# Mutations in a nanobody designed against a Lactobacillaceae PDDEXK-like protein

The target is a putative exodeoxyribonuclease 8 PDDEXK-like domain-containing protein from Lactobacillaceae.

Target sequence: MLVGNYLHSHFESPAAHEAFLAEHPEIMASTGKTKGQLKKPYQVADAMIDTLEGDPEVMALYQGQKELIVTGQIGGVDWMGKLDCFADNHKYFADLKTTQDIYKRMWVDDNRSWGSFIEAYRYPLQMAVYQELVRQNYGTRSAPLIVAVSKQDPPDHEIVSIPQDLLDYWLNKVIELQPRIEAVKNGEVEPKRCERCEYCRATKRVSKIVSLYDLVS

Starting nanobody, numbered sequentially along the chain: QVQLVESGGGLVQAGGSLRLSCAASGYTSSIWLMGWFRQAPGKEREGVAAMVVEIGVTLYADSVKGRFTISRDKGKNTVYLQMDSLKPEDTATYYCAARTGISSRRGIVQWGQGTQVTVSS

Predicted complex (target, then binder):
């Protein structure tokens, strides 16, 4: 929860990170022998930051407008997304994702097989929605790139692309499922749209994640 | 399964320019990154410039920023290195390289044969 925000504010700007630290004194130990030190999860976050910043390819890719809000309609329903980083050339956007272990195989309910954390959490659906919102806001079909970093010691990292046909598949599924999703929303759940997998789990999908399989081979 | 062929090297006076070309063939749809390394005699091979080919992100070594420009011909899977304001310390064998996967750790790097650039003072 706060660990993800710690990471994102760092890559947003020094000012955003200082504001985050000021708003969240609880990330520091307040008593005992470790008073004034970061709590362990945030020490891990610092190691993840160091890992990402040590890769010139990551730093070159993570250039552009940070924490950019995009909005639009998909299937006649209002959607909002927040891009971690939208490239100035508008050809791509980057999204930071943390995980325990990038290469650990996880059960993917959609196709009843083993895959990556990306497939298991349906991040291709999130990226498909963001891609469409960007198209509506800026007129470009921007490629989503996931910048993955692990909580391992030391951290691993990867830059992951998602095949366009998989993105198209999930966008069409969102459009098909929209009336049912609207009917469910009213009494039960207030999920963050792109981080809530509950209605992603309502779909029984995955046919092909070819580039994601390169992560586990 | 990716083949890289460099061209454009040669001898040039300091302050001059050269344009290197690298043509890729084979399974080029798998190429994520293409770029140039160089190696002077007795020195380690060092990165010079690279491009993430489908999205146009470029990287440059500090020693060449502002003087060298990497570019791409979309239709031919060819990248170019325009080298301006050449200095004698740019003298080296220049190698084209391609990484066929997005991952720097798991991607397979293919190398060209190298082309000599000599900058005379």

All structures and binding outcomes described here are computed predictions rather than measurements.

## 1. L to F at position 59

Binder residue L59, in CDR2, packs against target helix residues P56, E57 and A60. With F in its place, predicted binding is weaker, and the starting design remains the parent sequence. The mutant has no reliable docking position, so its contacts cannot explain the result.

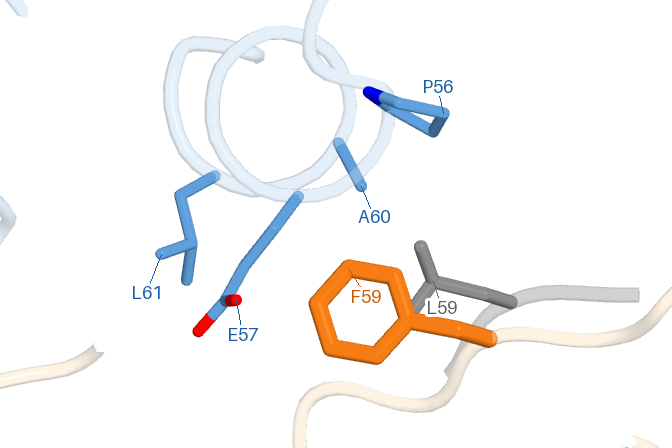
L to F at position 59 beside target P56, E57, A60 and L61, with the old side chain gray, the new one orange and target residues blue. Dashes in these pictures mark polar contacts in a single prediction; the text follows the consensus of the predictions, so the two can differ.

## 2. S to T at position 104

In CDR3, S104 only grazes target E158. The mutation to T is expected to hurt and is dropped. The model no longer places the nanobody with confidence, possibly because this part of the loop accommodates a branched side chain poorly.

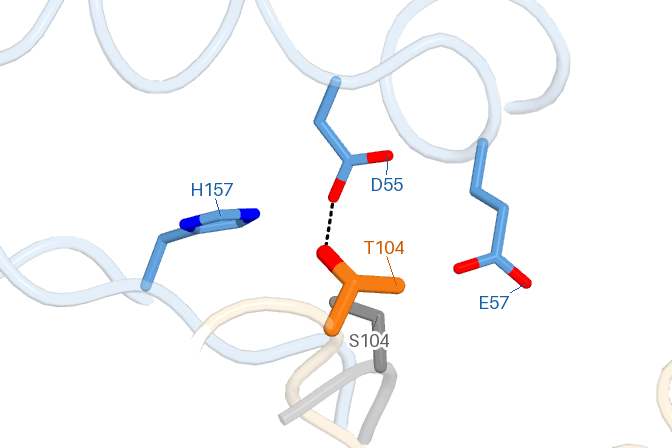
S to T at position 104, with target D55, E57 and H157.

## 3. R to I at position 106

R106 of CDR3 rests against Y103 in a target loop. The predicted effect of I is negative, so R stays. No dependable complex emerges, perhaps because a short, branched residue cannot lie along the tyrosine as flexible arginine does.

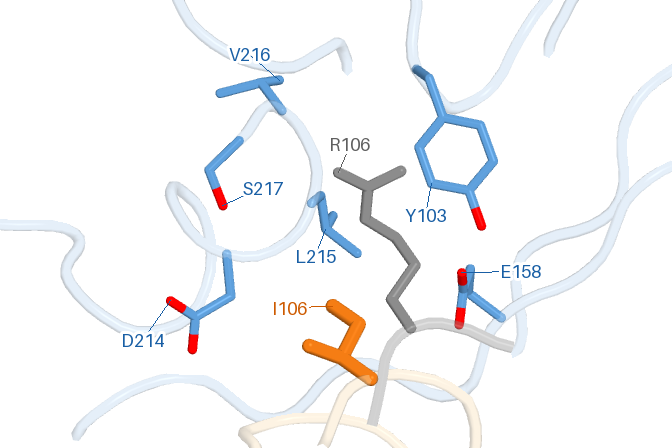
R to I at position 106, overlaid on the parent pose near target Y103, E158 and V216.

## 4. I to L at position 55

I55, in CDR2, contacts target L61 and Y92, and its backbone hydrogen-bonds to target N89. Predicted binding is much stronger with L, and this mutant becomes the parent sequence.

L55 keeps Y92 and reaches target L145, while the L61 contact and the N89 bond are absent from this model. Moving the branch point one carbon away from the backbone probably suits the hydrophobic surface formed by strand residues Y92 and L145.

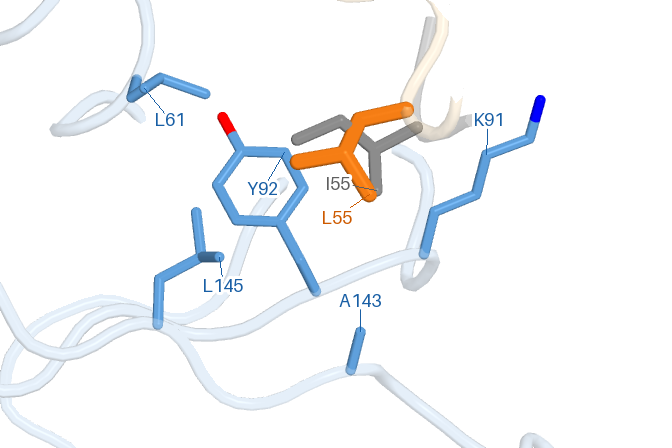
I to L at position 55, with target L61, K91, Y92, A143 and L145.

## 5. W to G at position 32

W32 in CDR1 hydrogen-bonds to target E57 and packs against target L145. Removing its side chain has a strongly negative predicted effect, and W is retained. The mutant's placement is uncertain. Glycine offers neither the indole NH nor the broad nonpolar face, which likely let tryptophan serve an acidic and a hydrophobic partner at once.

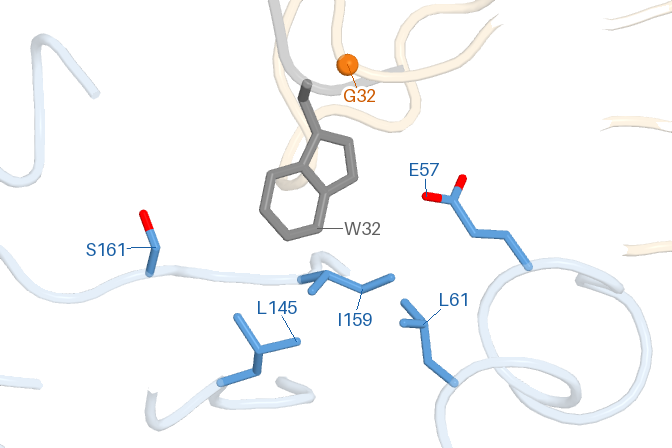
W to G at position 32, with target E57, L61, L145 and I159.

## 6. V to D at position 57

The binder's V57, in CDR2, sits against target A60, L61 and Y92. Introducing D is expected to hurt considerably, and the parent sequence stands. No convincing binding mode remains. The likely cause is the cost of stripping water from a carboxylate to set it against a largely nonpolar patch.

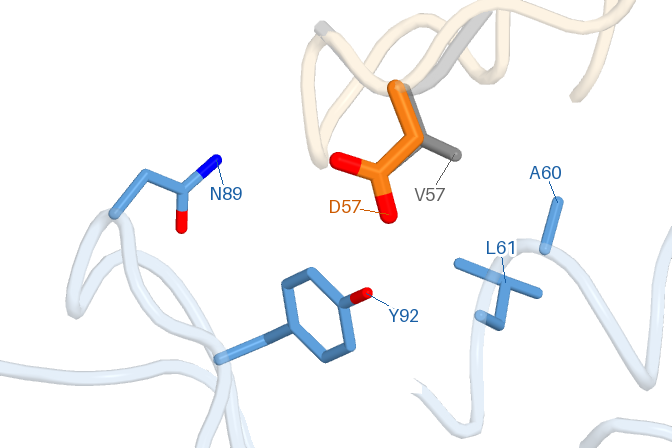
V to D at position 57, overlaid on the parent pose near target A60, L61, N89 and Y92.

## 7. L to F at position 59

This mutation is now made in the parent sequence carrying L55, where L59 still touches target P56, E57 and A60. Predicted binding is stronger, and F59 is carried forward.

The ring meets the same helix residues and may cover them more fully than leucine. Only position 55 distinguishes this mutant from mutant 1, so the predicted value of F59 depends on that residue. L55 may settle CDR2 into a position that can use the larger side chain.

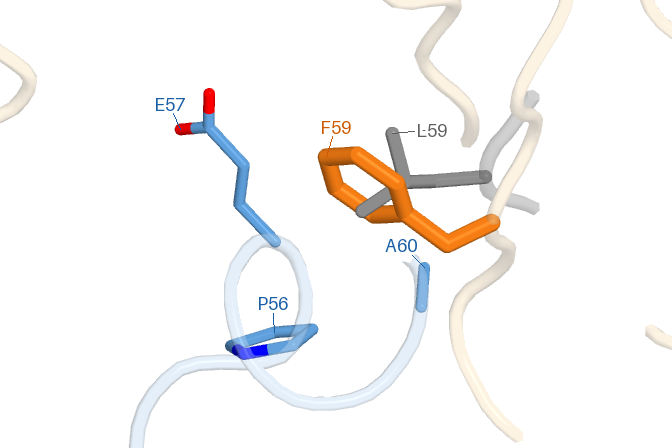
L to F at position 59, with target P56, E57 and A60.

## 8. S to L at position 104

In the current parent sequence, S104 hydrogen-bonds through its backbone to target E158. It also bonds to the backbone of target I159 and packs against that residue. The mutation to L makes predicted binding much weaker and is discarded.

The mutant cannot be docked reliably. Leucine lacks the hydroxyl, but threonine keeps one and was also unfavorable in mutant 2, so limited room beside the target strand is a plausible shared cause.

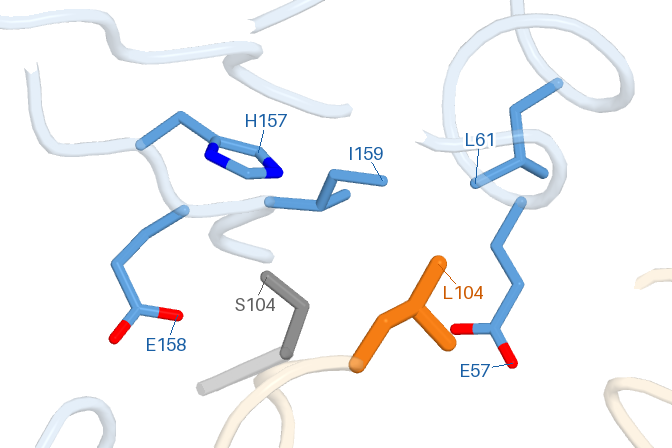
S to L at position 104, with target H157, E158 and I159.

## 9. R to I at position 106

With L55 and F59 in place, R106 still lies against target Y103. Here the predicted effect of I is strongly negative, and R is kept. As in mutant 3, the complex is poorly defined. Arginine's reach or its charge may matter, although the lone packing contact does not account for so large a loss.

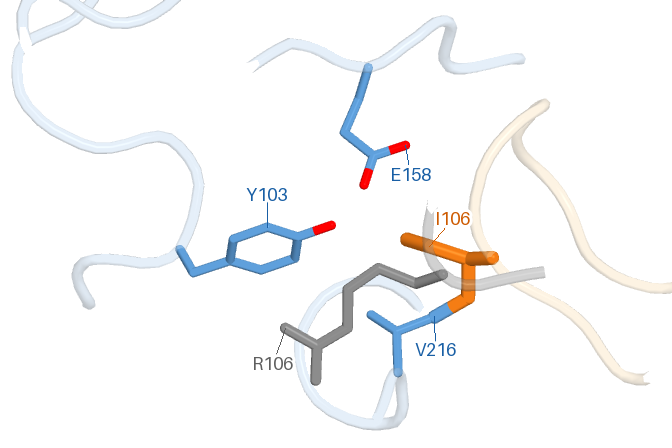
R to I at position 106, with target Y103, E158 and V216.

## 10. V to Y at position 52

V52 of CDR2 touches target L61. Substituting Y is expected to hurt, so the parent sequence is unchanged.

Y52 keeps L61 and hydrogen-bonds to target E57. Binder W32, however, loses its hold on E57 and L145, and binder F59 leaves target P56. New packing of W32 on target S161 and binder I102 on target L145 apparently fails to compensate. The large ring seems to displace well-placed neighbors.

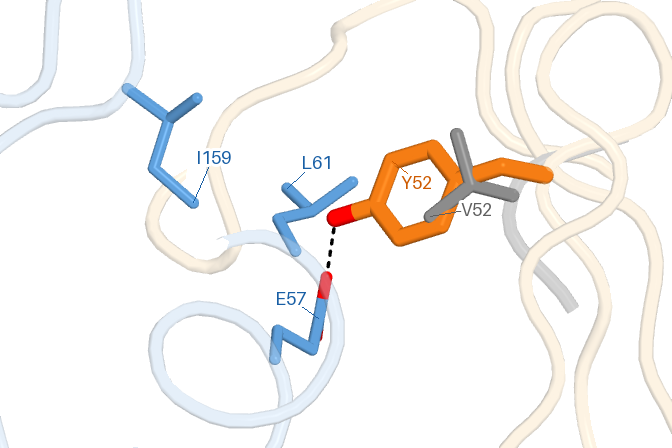
V to Y at position 52, with target E57, L61 and I159.

## 11. L to F at position 55

In the parent sequence, L55 packs against target Y92 and again has a backbone hydrogen bond to target N89. The predicted effect of F is positive, and the mutant becomes the new parent sequence.

F55 preserves both interactions and adds target K91, A143 and L145. Its flat ring probably fills more of this surface, including the aliphatic part of the lysine side chain.

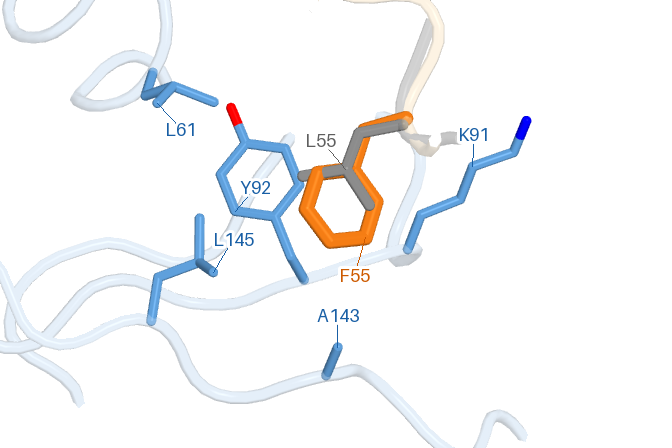
L to F at position 55, with target K91, Y92, A143 and L145.

## 12. R to M at position 99

R99 in CDR3 forms a salt bridge with target E57. With M, predicted binding is far weaker, and the mutation is rejected. The model finds no trustworthy arrangement of the chains. Methionine is also long and flexible but is uncharged, which suggests that pairing with the E57 carboxylate is what matters.

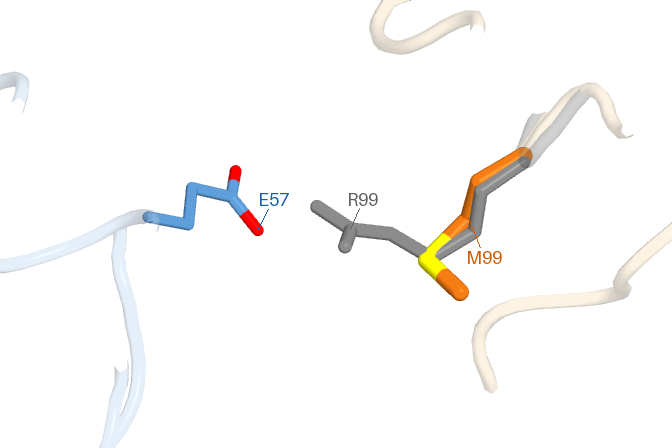
R to M at position 99, overlaid on the parent pose beside target E57.

## 13. V to Y at position 52

The parent sequence now carries F55, and V52 still contacts target L61. In this setting Y is expected to hurt substantially, and V stays.

Y52 packs against target E57 and L61 and again hydrogen-bonds to E57, while binder W32 loses its own bond to that residue. Binder I102 and S104 gain hydrogen bonds to the target backbone at S161 and I159, respectively. However, binder F55 leaves target K91, and the salt bridge from binder R105 to target D156 breaks. The loss of the W32 bond in both tyrosine mutants points to crowding around E57.

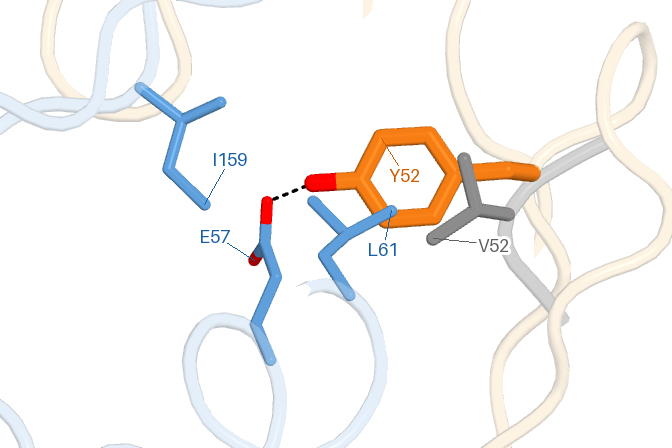
V to Y at position 52, with target E57, L61 and I159.

## 14. R to A at position 105

R105 of CDR3 makes a salt bridge with target D156. Predicted binding is essentially unchanged with A, and the parent sequence keeps R. A105 only brushes target Y103 and E158, so the bridge appears dispensable, unlike the one made by R99. It may be more exposed to water, which would reduce its value.

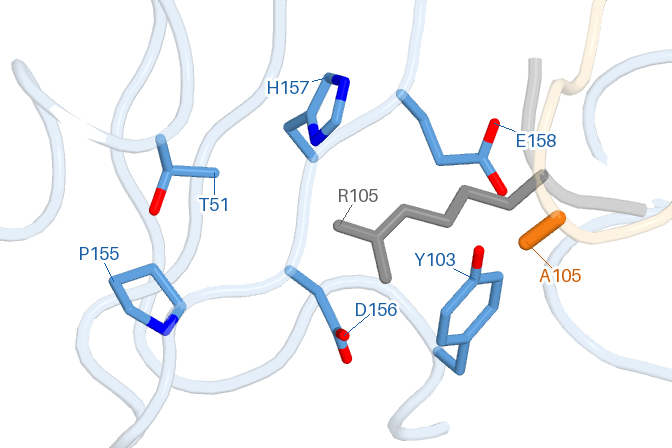
R to A at position 105, with target Y103, D156 and E158.

## 15. V to I at position 57

Binder V57 continues to pack against target A60, L61 and Y92. The predicted effect of I is neutral, and V is retained. I57 touches the same residues. Taken with mutant 6, this suggests that nonpolar character matters here more than one extra carbon.

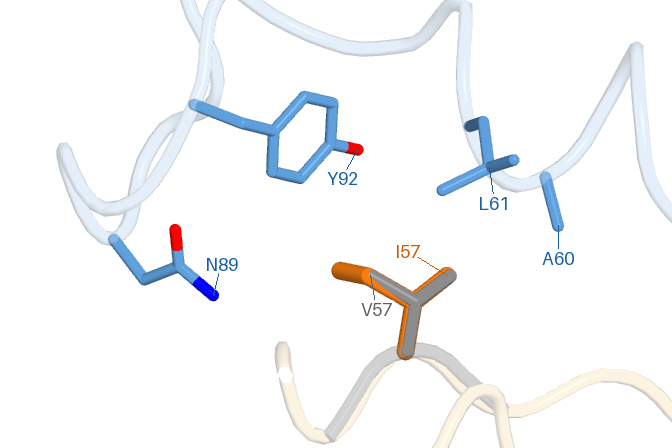
V to I at position 57, with target A60, L61 and Y92.

## 16. I to V at position 102

I102, in CDR3, lies against target V160 and S161. Shortening it to V is expected neither to help nor to hurt, and the parent sequence stands. V102 packs against target I159 instead, apparently an even trade along the same strand.

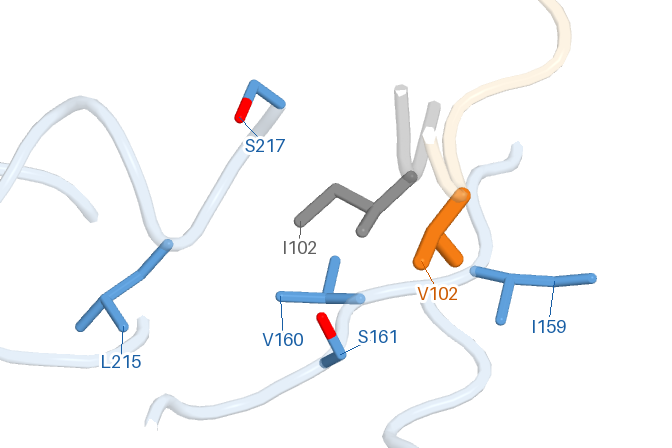
I to V at position 102, with target I159, V160 and S161.

## 17. F to W at position 55

F55 covers target K91, Y92, A143 and L145, with its backbone bonded to target N89. Predicted binding is weaker with W, so F remains.

W55 keeps K91, Y92 and L145 and gains target L61, but loses A143 and the N89 bond. Binder W32 also separates from L145, and binder V52 from L61. The indole probably exceeds the available space and disturbs the surrounding packing.

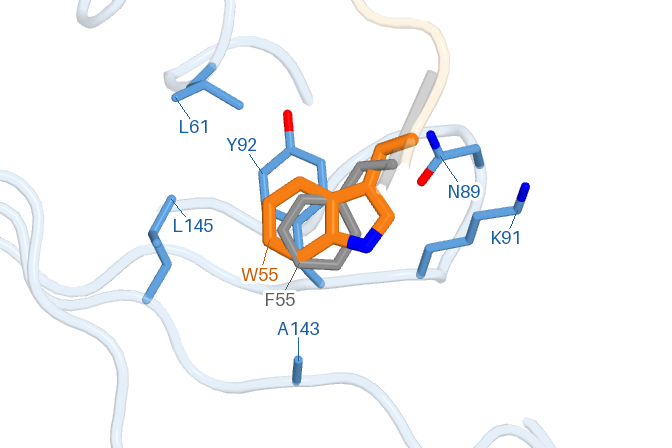
F to W at position 55, with target L61, N89, K91, Y92, A143 and L145.

## 18. V to I at position 52

V52 rests against target L61 in the parent sequence. The mutation to I leaves predicted binding about the same and is not adopted. I52 adds packing against target E57, while binder V57 loses its contact with L61. The site seems to accept a small increase in size without benefiting from it.

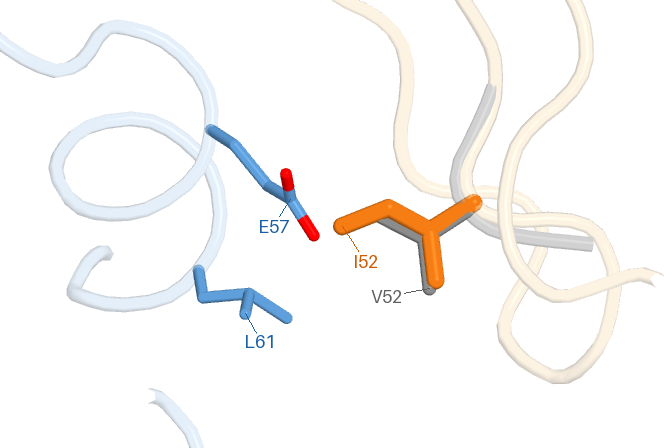
V to I at position 52, with target E57 and L61.

## The best design and what the target favors

The best design is mutant 11, which differs from the start by I to F at position 55 and L to F at position 59. Its predicted binding is much stronger than that of the starting nanobody, and its interface is modelled with confidence.

Final sequence: QVQLVESGGGLVQAGGSLRLSCAASGYTSSIWLMGWFRQAPGKEREGVAAMVVEFGVTFYADSVKGRFTISRDKGKNTVYLQMDSLKPEDTATYYCAARTGISSRRGIVQWGQGTQVTVSS

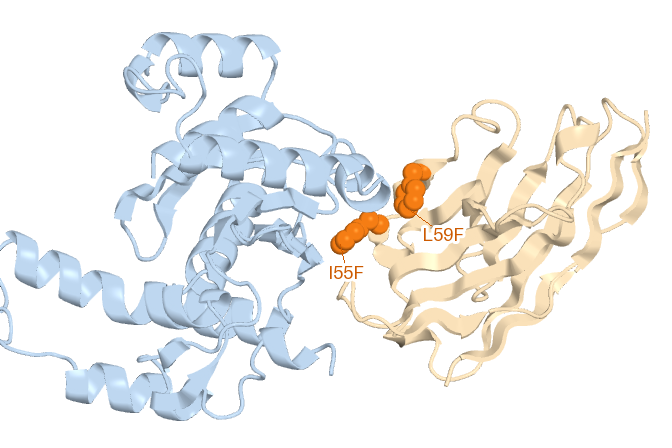
The final complex, with the target pale blue, the binder pale orange and the side chains that differ from the start as orange spheres.

The predictions favor a hydrophobic CDR2 with closely matched side-chain sizes. Binder position 55 does best with F against target K91, Y92, A143 and L145, while W appears too large. Position 59 favors F over target P56, E57 and A60, though only after I55 is replaced. Positions 52 and 57, near target L61, suit V or I, whereas Y at 52 and D at 57 are disfavored.

Target E57 appears to be the main polar anchor. The models favor keeping both of its hydrogen-bonding partners in the binder: the positively charged R99, and W32, which also packs against target L145.

Elsewhere in CDR3, the predictions favor S at 104 over larger residues and R at 106 over I, although neither makes a notable contact in the final model. Binder S103 hydrogen-bonds to target E158 but is untested. Position 102 accepts I or V, and position 105 can give up its salt bridge to target D156 at little predicted cost. Overall, the predictions favor fuller nonpolar packing as long as it leaves the interactions around target E57 and L145 intact.